The binder, an antibody Fv, covers a patch of strands and loops on a Chryseobacterium DNA-binding protein with a PD1-like motif. This surface mixes hydrophobic side chains with polar and charged ones. All structures and binding effects described here are computed, not measured.

Target sequence: MDIHLLHTSFWTAQKIESTYILSIKDNISIIAAFKDFMIRQKIHSGCISGMGLVKEARLRLHDPFSKKAIDAATKDIMEVPEISGTINHNGESAEIHLNARLTSNDTSLSGRLIDAKVYDKMEFIIHPPKTVITIFDDGDPFCN

Starting design: VH: QVQLQESGPGLVKPSETLSLTCTVSGFSSSNNYIHWVRQAPGKGLEWLGVIDLEGTTLYNTPFTSRLTISVDTSKNQFSLKLSSVTAADTAVYYCAREVLTYFKHWGQGTLVTVSS VL: EIVLTQSPDFQSVTPKEKVTITCRASQSIRYSLHWYQQKPDQSPKLLIKHGKLLNSGIPSRFSGSGSGTDFTLTINSLEAEDAATYYCQQGNSYPVTFGQGTKLEIK

This is the structural model for those sequences.
């Protein structure tokens, strides 16, 4: 079992075989830290899950009835009981897409995370996507 | 709207096993960590251990040889067994639900007295 | 194990006055420090989470501050109903630990 400890000024990580446990430090942009992590670790695809606390969050909310996307922002400190997403290659670079549920006491916001700064700590697990092969298709990596 | 309720016998003889149940209602499908915390009369709060919905446990070091925490997800019930009890185990026992490291919901507590 | 030391152990206070309770951790717990109020024969009630975030339904006279090792709970205009025992709790590391408690009484 290979275990590697990695440190930067923005994040720390523990690599266990092909899986990473990523911790993003206080007051750091989630998207900036993730992009730095992906570049340094040469990650081109992956499945993400995580939790923690954020501030200054910006989300893209999707109304399924109108198919309109509305951006929302908050300066409040929000709990993130659930955040998940993917790393996918677009032909030129790896892109990260995160969906989050943010809560503050009885208030909740859900949507695509544009960015947020970490309050205290955010932790993520990043692992390789699965490949499923069907009779009619080549297998494509997916997360579930 | 999550509610926790402890139940069990209020009196246990020394050297026997203390057995309690925490029934949880209003449960969502997200992360749920159920902790047991006790409080001796006139004393502070003492953490005993934690269990998740898969049955994975962690116990406070002084209790590792005597404590068993378990879950029955079909009944939304969490159980605590503490073996070889003495008068020092007399306390109010609470179950509590953790959210992001704090205890958001507490049961009302049940007093267990260890006496001959 | 992280030890939390509260100060004072006991305080008798006059209504309308400001009360300050401190909690010192034996090592850094960042912001993972939570405050509870407990009245006689009741379970603990969450007041403050993550150092300074007020829990739902808690009066604004309660506030929390601090990070790292030094934390403060403040009651800015004490009311009679605030007579209780107050506990801090850290969630940074297992085992979960509590401060020894601070009892407030009304003069």
């Amino acid at each position: 079992m290979d275990i590697h400890l990695l440190h930067t000024s923005f994040w720390t990580a523990q690599k266990i075989e092909s899986t990473y446990i990523l911790s993003i430090k206080d007051n750091i942009s989630i998207i900036a830290a993730f992009k730095d992590f992906m570049i340094r670790q040469k990650i081109h695809s992956g499945c993400i899950s995580g939790m923690g606390l954020v501030k200054e969050a910006r989300l893209r909310l999707h109304d399924p009835f109108s198919k309109k996307a509305i951006d929302a922002a908050t300066k409040d400190i929000m709990e993130v009981p659930e955040i998940s997403g993917t790393i996918n290659h677009n032909g030129e670079s790896a892109e990260i897409h995160l969906n989050a549920r943010l809560t503050s006491n009885d208030t909740s916001l859900s949507g695509r995370l544009i960015d947020a700064k970490v309050y205290d700590k955010m932790e993520f697990i990043i692992h390789p996507p699965k490949t499923v092969i069907t009779i009619f298709d080549d297998g494509d990596p997916f997360c579930n | 709207q999550v509610q926790l309720q402890e139940s069990g016998p209020g009196l246990v003889k020394p050297s026997e096993t203390l057995s309690l149940t925490c029934t949880v209602s209003g449960f969502s499908s997200s992360n749920n960590y159920i902790h047991w915390v006790r409080q001796a009369p006139g004393k502070g709060l003492e953490w005993l251990g934690v269990i998740d919905l898969e049955g994975t446990t962690l116990y406070n070091t002084p209790f590792t040889s005597r404590l068993t925490i378990s879950v029955d997800t079909s009944k939304n019930q969490f159980s605590l067994k503490l073996s070889s009890v003495t008068a020092a185990d007399t306390a109010v026992y609470y179950c509590a639900r953790e959210v992001l490291t704090y205890f958001k919901h507490w049961g009302q507590g049940t007093l267990v007295t260890v006496s001959s | 194990e992280i030890v939390l030391t509260q100060s004072p152990d006991f305080q008798s206070v006059t209504p309308k006055e400001k009360v300050t309770i401190t909690c010192r951790a034996s090592q850094s717990i960042r912001y993972s420090l939570h405050w509870y109020q407990q009245k006689p024969d009741q379970s603990p009630k969450l007041l403050i989470k993550h150092g300074k975030l007020l829990n739902s339904g808690i009066p604004s006279r309660f506030s929390g501050s601090g990070s790292g090792t030094d934390f403060t709970l403040t009651i800015n205009s004490l009311e009679a109903e605030d007579a209780a025992t107050y506990y801090c709790q850290q969630g940074n590391s297992y085992p979960v630990t509590f401060g020894q408690g601070t009892k407030l009484e009304i003069k």

Residues are numbered sequentially along each chain, not by an antibody scheme. Initially, heavy-chain Leu100 and Tyr102 in CDR-H3 meet target Glu79, with Leu100 also reaching target Met51. Light-chain Arg30 and Tyr31 in CDR-L1 cover target Tyr119, Asp120 and Lys121. Light-chain CDR-L2 contacts target Leu53, Ile77, Asn105 and Tyr119.

## Candidate 1

Heavy-chain Ser30 to Glu and Tyr102 to Gly, with light-chain Arg30 to Gly, give a predicted regression from the starting design. Previously, the tyrosine hydrogen-bonds to target Glu79 and the arginine forms a salt bridge with target Asp120, while the serine has no steady contact. The variant cannot be placed reliably. Losing both interacting side chains is a plausible cause, and the starting design is kept.

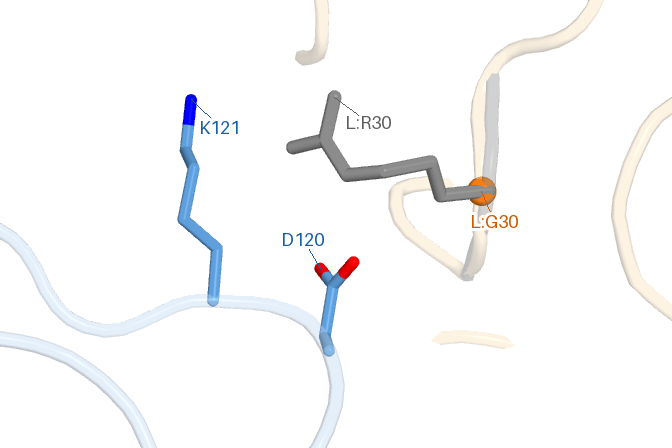
Light-chain Arg30 to Gly is overlaid on the earlier pose near target Asp120 and Lys121, with the old side chain gray, the new residue orange and target residues blue. Here and below, any dashes link polar atoms that lie close in one sampled model; a bond that most other predictions lack is treated as absent in the text.

## Candidate 2

As far as predicted binding goes, heavy-chain Leu100 to Tyr is detrimental relative to the starting design. Leucine rests against target Met51 and Glu79, whereas tyrosine yields no dependable pose. Its bulk or its polar hydroxyl may suit this partly hydrophobic spot poorly, and leucine stays.

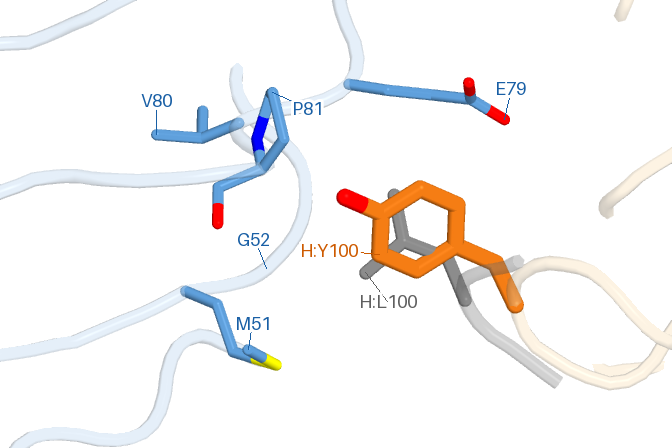
Heavy-chain Leu100 to Tyr is shown with target Met51, Gly52, Glu79, Val80 and Pro81.

## Candidate 3

In the light-chain Tyr31 to Asp variant, predicted recognition of the target is poorer than in the starting design. The tyrosine lies against target Tyr119 and Asp120, and the variant's placement is uncertain. Aspartate removes the ring and may be repelled by target Asp120 and nearby Asp26. It is not adopted.

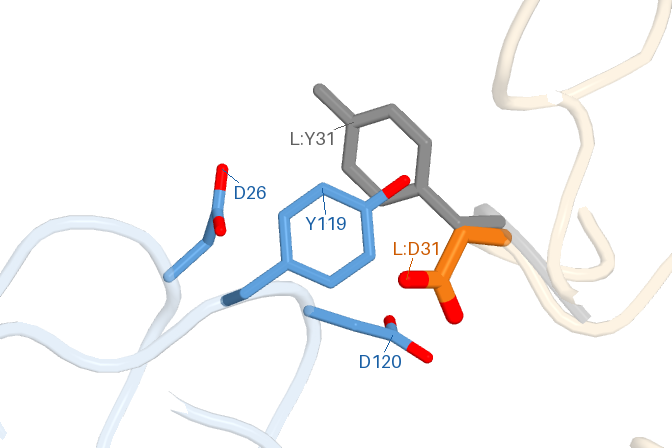
Light-chain Tyr31 to Asp is overlaid on the earlier pose beside target Asp26, Tyr119 and Asp120.

## Candidate 4

Heavy-chain Asn31 to Arg, with light-chain Arg30 to Tyr and Leu53 to Phe, seems to hurt modelled binding, so the starting design stands. Beforehand, the asparagine grazes target Met51 and Pro81, light-chain Arg30 pairs with target Asp120, and the leucine touches target Ile77. No reliable pose emerges. Tyrosine cannot preserve the charge pair, but either enlarged side chain elsewhere could also be responsible.

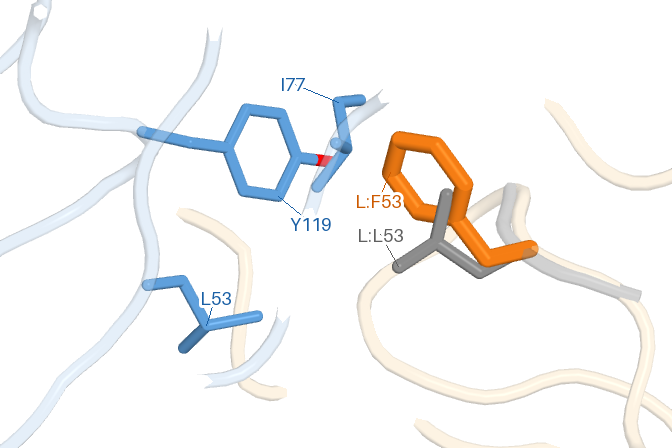
Light-chain Leu53 to Phe is overlaid on the earlier pose near target Leu53, Ile77 and Tyr119.

## Candidate 5

Light-chain Tyr31 to Lys gives a large predicted improvement on the starting design. Lysine keeps the packing that tyrosine makes against target Tyr119 and Asp120, and adds a salt bridge to target Asp26 and a backbone hydrogen bond to Asp120. Its hydrocarbon stem apparently stands in for the ring while its positive tip complements the acidic surroundings, a reading that also fits the setback with aspartate. This becomes the best design so far.

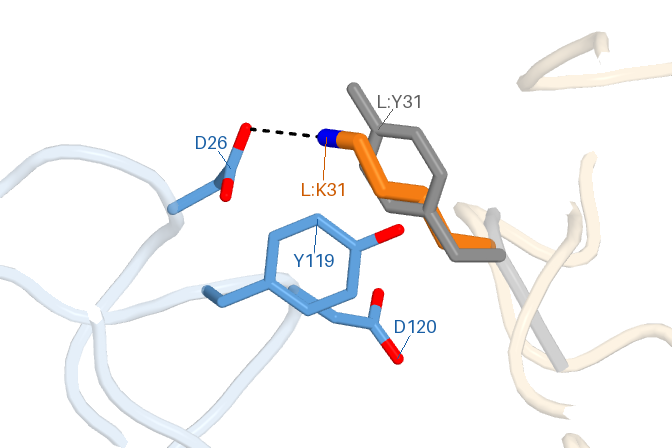
Light-chain Tyr31 to Lys is shown with target Asp26, Tyr119 and Asp120.

## Candidate 6

For computed binding, heavy-chain Leu100 to Phe and Thr101 to Lys, with light-chain Leu53 to Val, are beneficial relative to the best design so far. Phenylalanine retains the contacts with target Met51 and Glu79 and extends to Gly52, Val80 and Pro81. Heavy-chain position 101 has no steady contact before or after, and the valine still touches target Ile77.

Elsewhere, light-chain His50 gains a hydrogen bond to target Glu79 as light-chain Lys49 loses its salt bridge there, and light-chain Lys52 settles against target Ile77. The broader packing of a ring without a hydroxyl may explain the gain, although its effect is not isolated. All three replacements are carried forward.

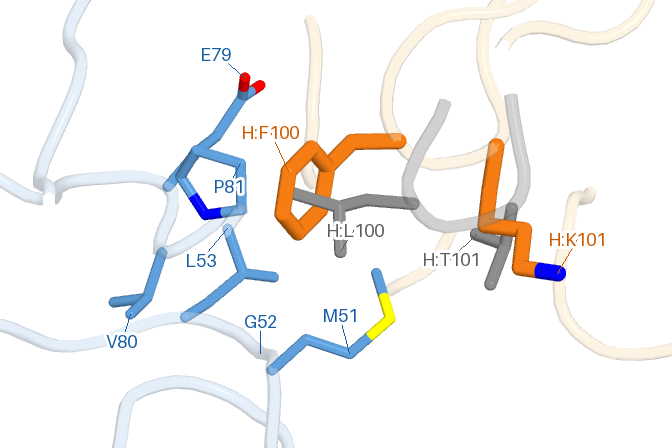
Heavy-chain Leu100 to Phe and Thr101 to Lys are shown with target Met51, Gly52, Glu79, Val80 and Pro81.

## Candidate 7

With heavy-chain Lys104 to Tyr and light-chain Ser32 to Lys and Asn55 to Leu, predicted recognition is far poorer than in the best design so far. The light-chain positions only brush target Asp120 and Asn105, respectively, before and after, and the heavy-chain position loses its faint contact with Asn105. Light-chain Leu54 loses its backbone hydrogen bond to target Asn105, while light-chain Lys49 regains its salt bridge to target Glu79. These shifts do not readily explain so large a decline. The candidate is dropped.

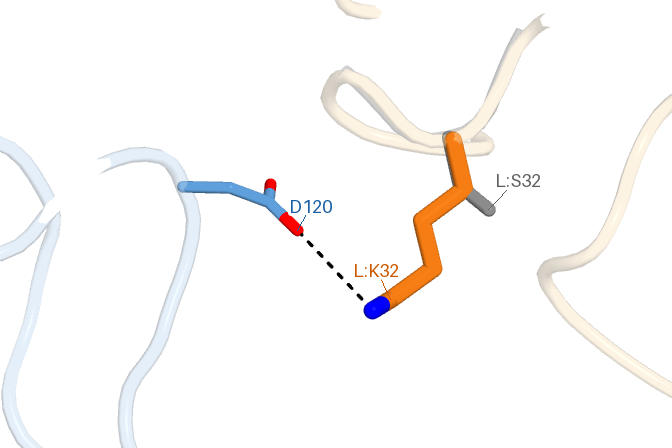
Light-chain Ser32 to Lys is shown beside target Asp120.

## Candidate 8

Light-chain Arg30 to Tyr, Lys49 to Leu and Asn55 to His seem to hurt predicted binding greatly compared with the best design so far. Tyrosine keeps arginine's contact with target Lys121 but not its salt bridge to target Asp120. At framework position 49, leucine gives up a hydrogen bond to target Asn105, while position 55 remains marginal. Heavy-chain Lys104 gains a hydrogen bond to the backbone of target Asn105, and light-chain Lys52 leaves target Ile77. The lost polar interactions probably outweigh that gain, and nothing is retained.

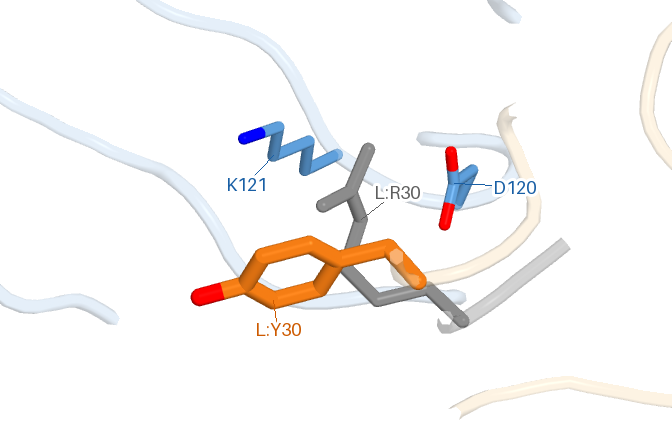
Light-chain Arg30 to Tyr is shown with target Asp120 and Lys121.

## Candidate 9

Heavy-chain Tyr102 to Lys, with light-chain Val53 to Phe and Leu54 to Asn, is a computed regression from the best design so far. Lysine trades tyrosine's hydrogen bond and packing at target Glu79 for a salt bridge. Phenylalanine still meets target Ile77, though light-chain Lys52 no longer does, and asparagine preserves the backbone hydrogen bond to target Asn105. The new charge pair may not repay the lost packing, and the set is discarded.

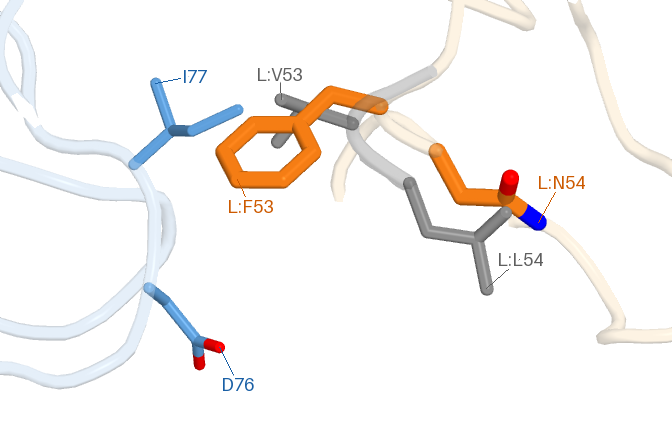
Light-chain Val53 to Phe and Leu54 to Asn are shown near target Asp76 and Ile77.

## Candidate 10

For expected binding, light-chain Lys31 to Phe, Lys52 to Ile and Ser56 to Tyr are strongly detrimental, and the best design so far stands. In that design, light-chain Lys31 pairs with target Asp26, light-chain Lys52 lies against target Ile77 and Tyr119, and the serine touches target Asn105. The variant has no trustworthy pose. Removing the charge at position 31 is a likely contributor, given the earlier single replacements there.

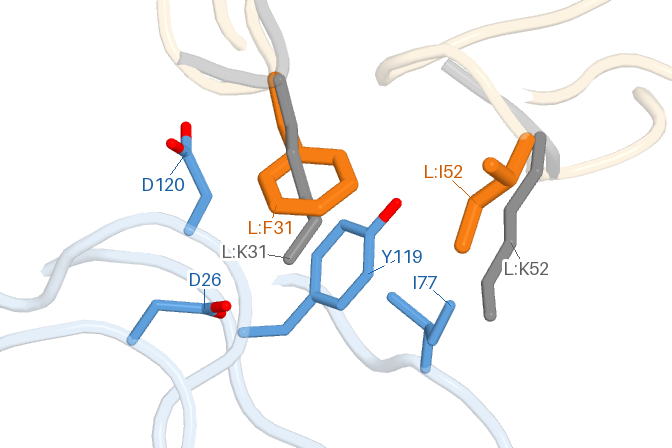
Light-chain Lys31 to Phe and Lys52 to Ile are overlaid on the earlier pose with target Asp26, Ile77, Tyr119 and Asp120.

## Candidate 11

In the variant with light-chain Arg30 to Asn, Val53 to Gly and Ser56 to Gln, modelled recognition is far poorer than in the best design so far. The original residues contact target Asp120, Ile77 and Asn105, respectively, and the new contacts cannot be assigned with confidence. Losing a charge and a hydrophobic side chain together may weaken both light-chain loops' hold. None is kept.

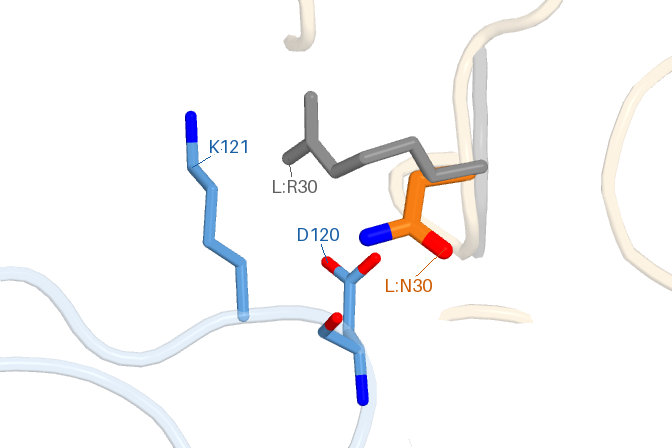
Light-chain Arg30 to Asn is overlaid on the earlier pose beside target Asp120 and Lys121.

## Candidate 12

Heavy-chain Ser30 to Tyr seems not to matter for predicted binding. Neither side chain at this CDR-H1 position holds a steady contact with the target, which probably explains the similar result. The best design so far keeps its serine.

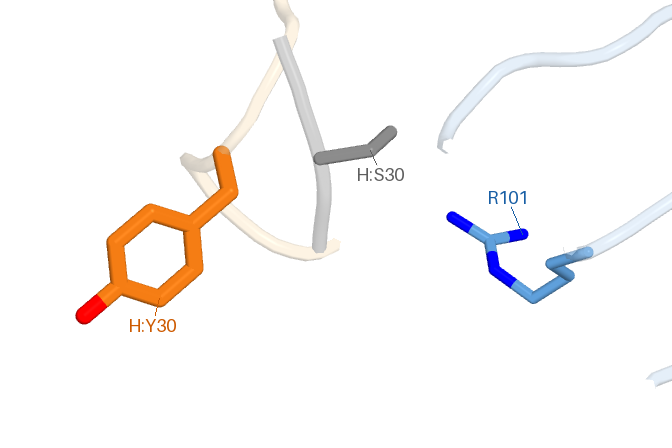
Heavy-chain Ser30 to Tyr is shown with target Arg101.

## Candidate 13

Heavy-chain Phe100 to Tyr, with light-chain Arg30 to Leu and Ser32 to Pro, is a large predicted regression from the best design so far. Beforehand, the phenylalanine covers the patch around target Met51, the arginine pairs with target Asp120, and the serine just reaches that aspartate. The variant cannot be positioned confidently. The added hydroxyl, the missing charge and proline's constraint on the loop could each contribute, and all three replacements are dropped.

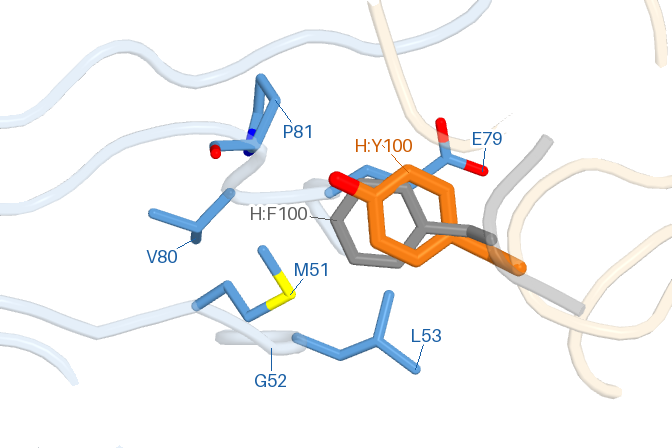
Heavy-chain Phe100 to Tyr is shown with target Met51, Gly52, Glu79, Val80 and Pro81.

## Candidate 14

As far as computed binding goes, heavy-chain Ser30 to Thr and Lys104 to Tyr, with light-chain Arg30 to Ala, are detrimental, leaving the best design so far unchanged. Threonine, like serine, makes no steady contact. Target Asn105 gains packing from heavy-chain Tyr104 and Val99 and hydrogen bonds from heavy-chain Tyr102. However, alanine loses arginine's contacts with target Asp120 and Lys121, heavy-chain Phe100 leaves target Met51 and Val80, and light-chain Lys52 leaves target Ile77. The gains apparently do not offset these losses.

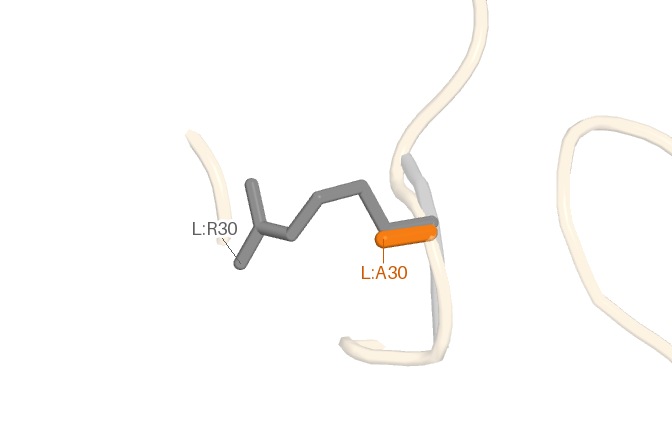
Light-chain Arg30 to Ala is shown with the earlier binder overlaid on the new pose and no target residue close enough to draw.

## The resulting design

Candidate 6 is the best overall, with a confidently modelled interface and far better predicted binding than the start. It carries heavy-chain Leu100 to Phe and Thr101 to Lys, and light-chain Tyr31 to Lys and Leu53 to Val.

Final design: VH: QVQLQESGPGLVKPSETLSLTCTVSGFSSSNNYIHWVRQAPGKGLEWLGVIDLEGTTLYNTPFTSRLTISVDTSKNQFSLKLSSVTAADTAVYYCAREVFKYFKHWGQGTLVTVSS VL: EIVLTQSPDFQSVTPKEKVTITCRASQSIRKSLHWYQQKPDQSPKLLIKHGKVLNSGIPSRFSGSGSGTDFTLTINSLEAEDAATYYCQQGNSYPVTFGQGTKLEIK

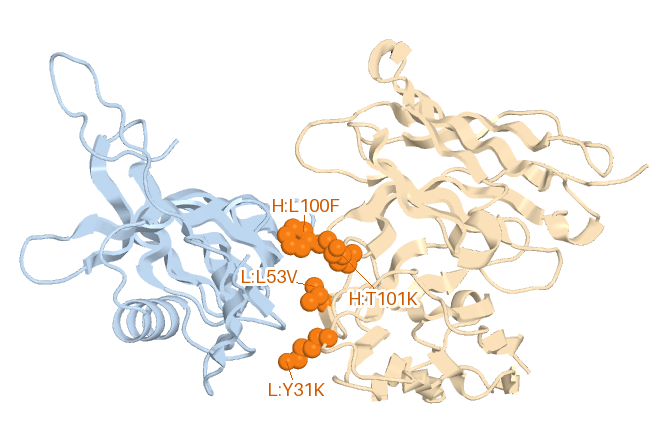
The whole final complex shows the target in pale blue, the binder in pale orange and the side chains that differ from the start as orange spheres.

The predictions favor positive side chains facing target Asp26 and Asp120. Light-chain Lys31 has the clearest support. Light-chain Arg30 also appears valuable, since every candidate replacing it fares worse, although it is never replaced alone.

With less certainty, they favor a nonpolar ring at heavy-chain position 100, over target Met51, Val80 and Pro81, and heavy-chain Tyr102 to pack against and hydrogen-bond with target Glu79. In the favored light-chain arrangement, His50 hydrogen-bonds to target Glu79, Lys52 and a compact Val53 rest on target Ile77, and Lys49 and the Leu54 backbone hydrogen-bond to target Asn105.

The predictions argue against aspartate at light-chain position 31, tyrosine at heavy-chain position 100, and combinations that give up either CDR-L1 salt bridge, even when new contacts form elsewhere.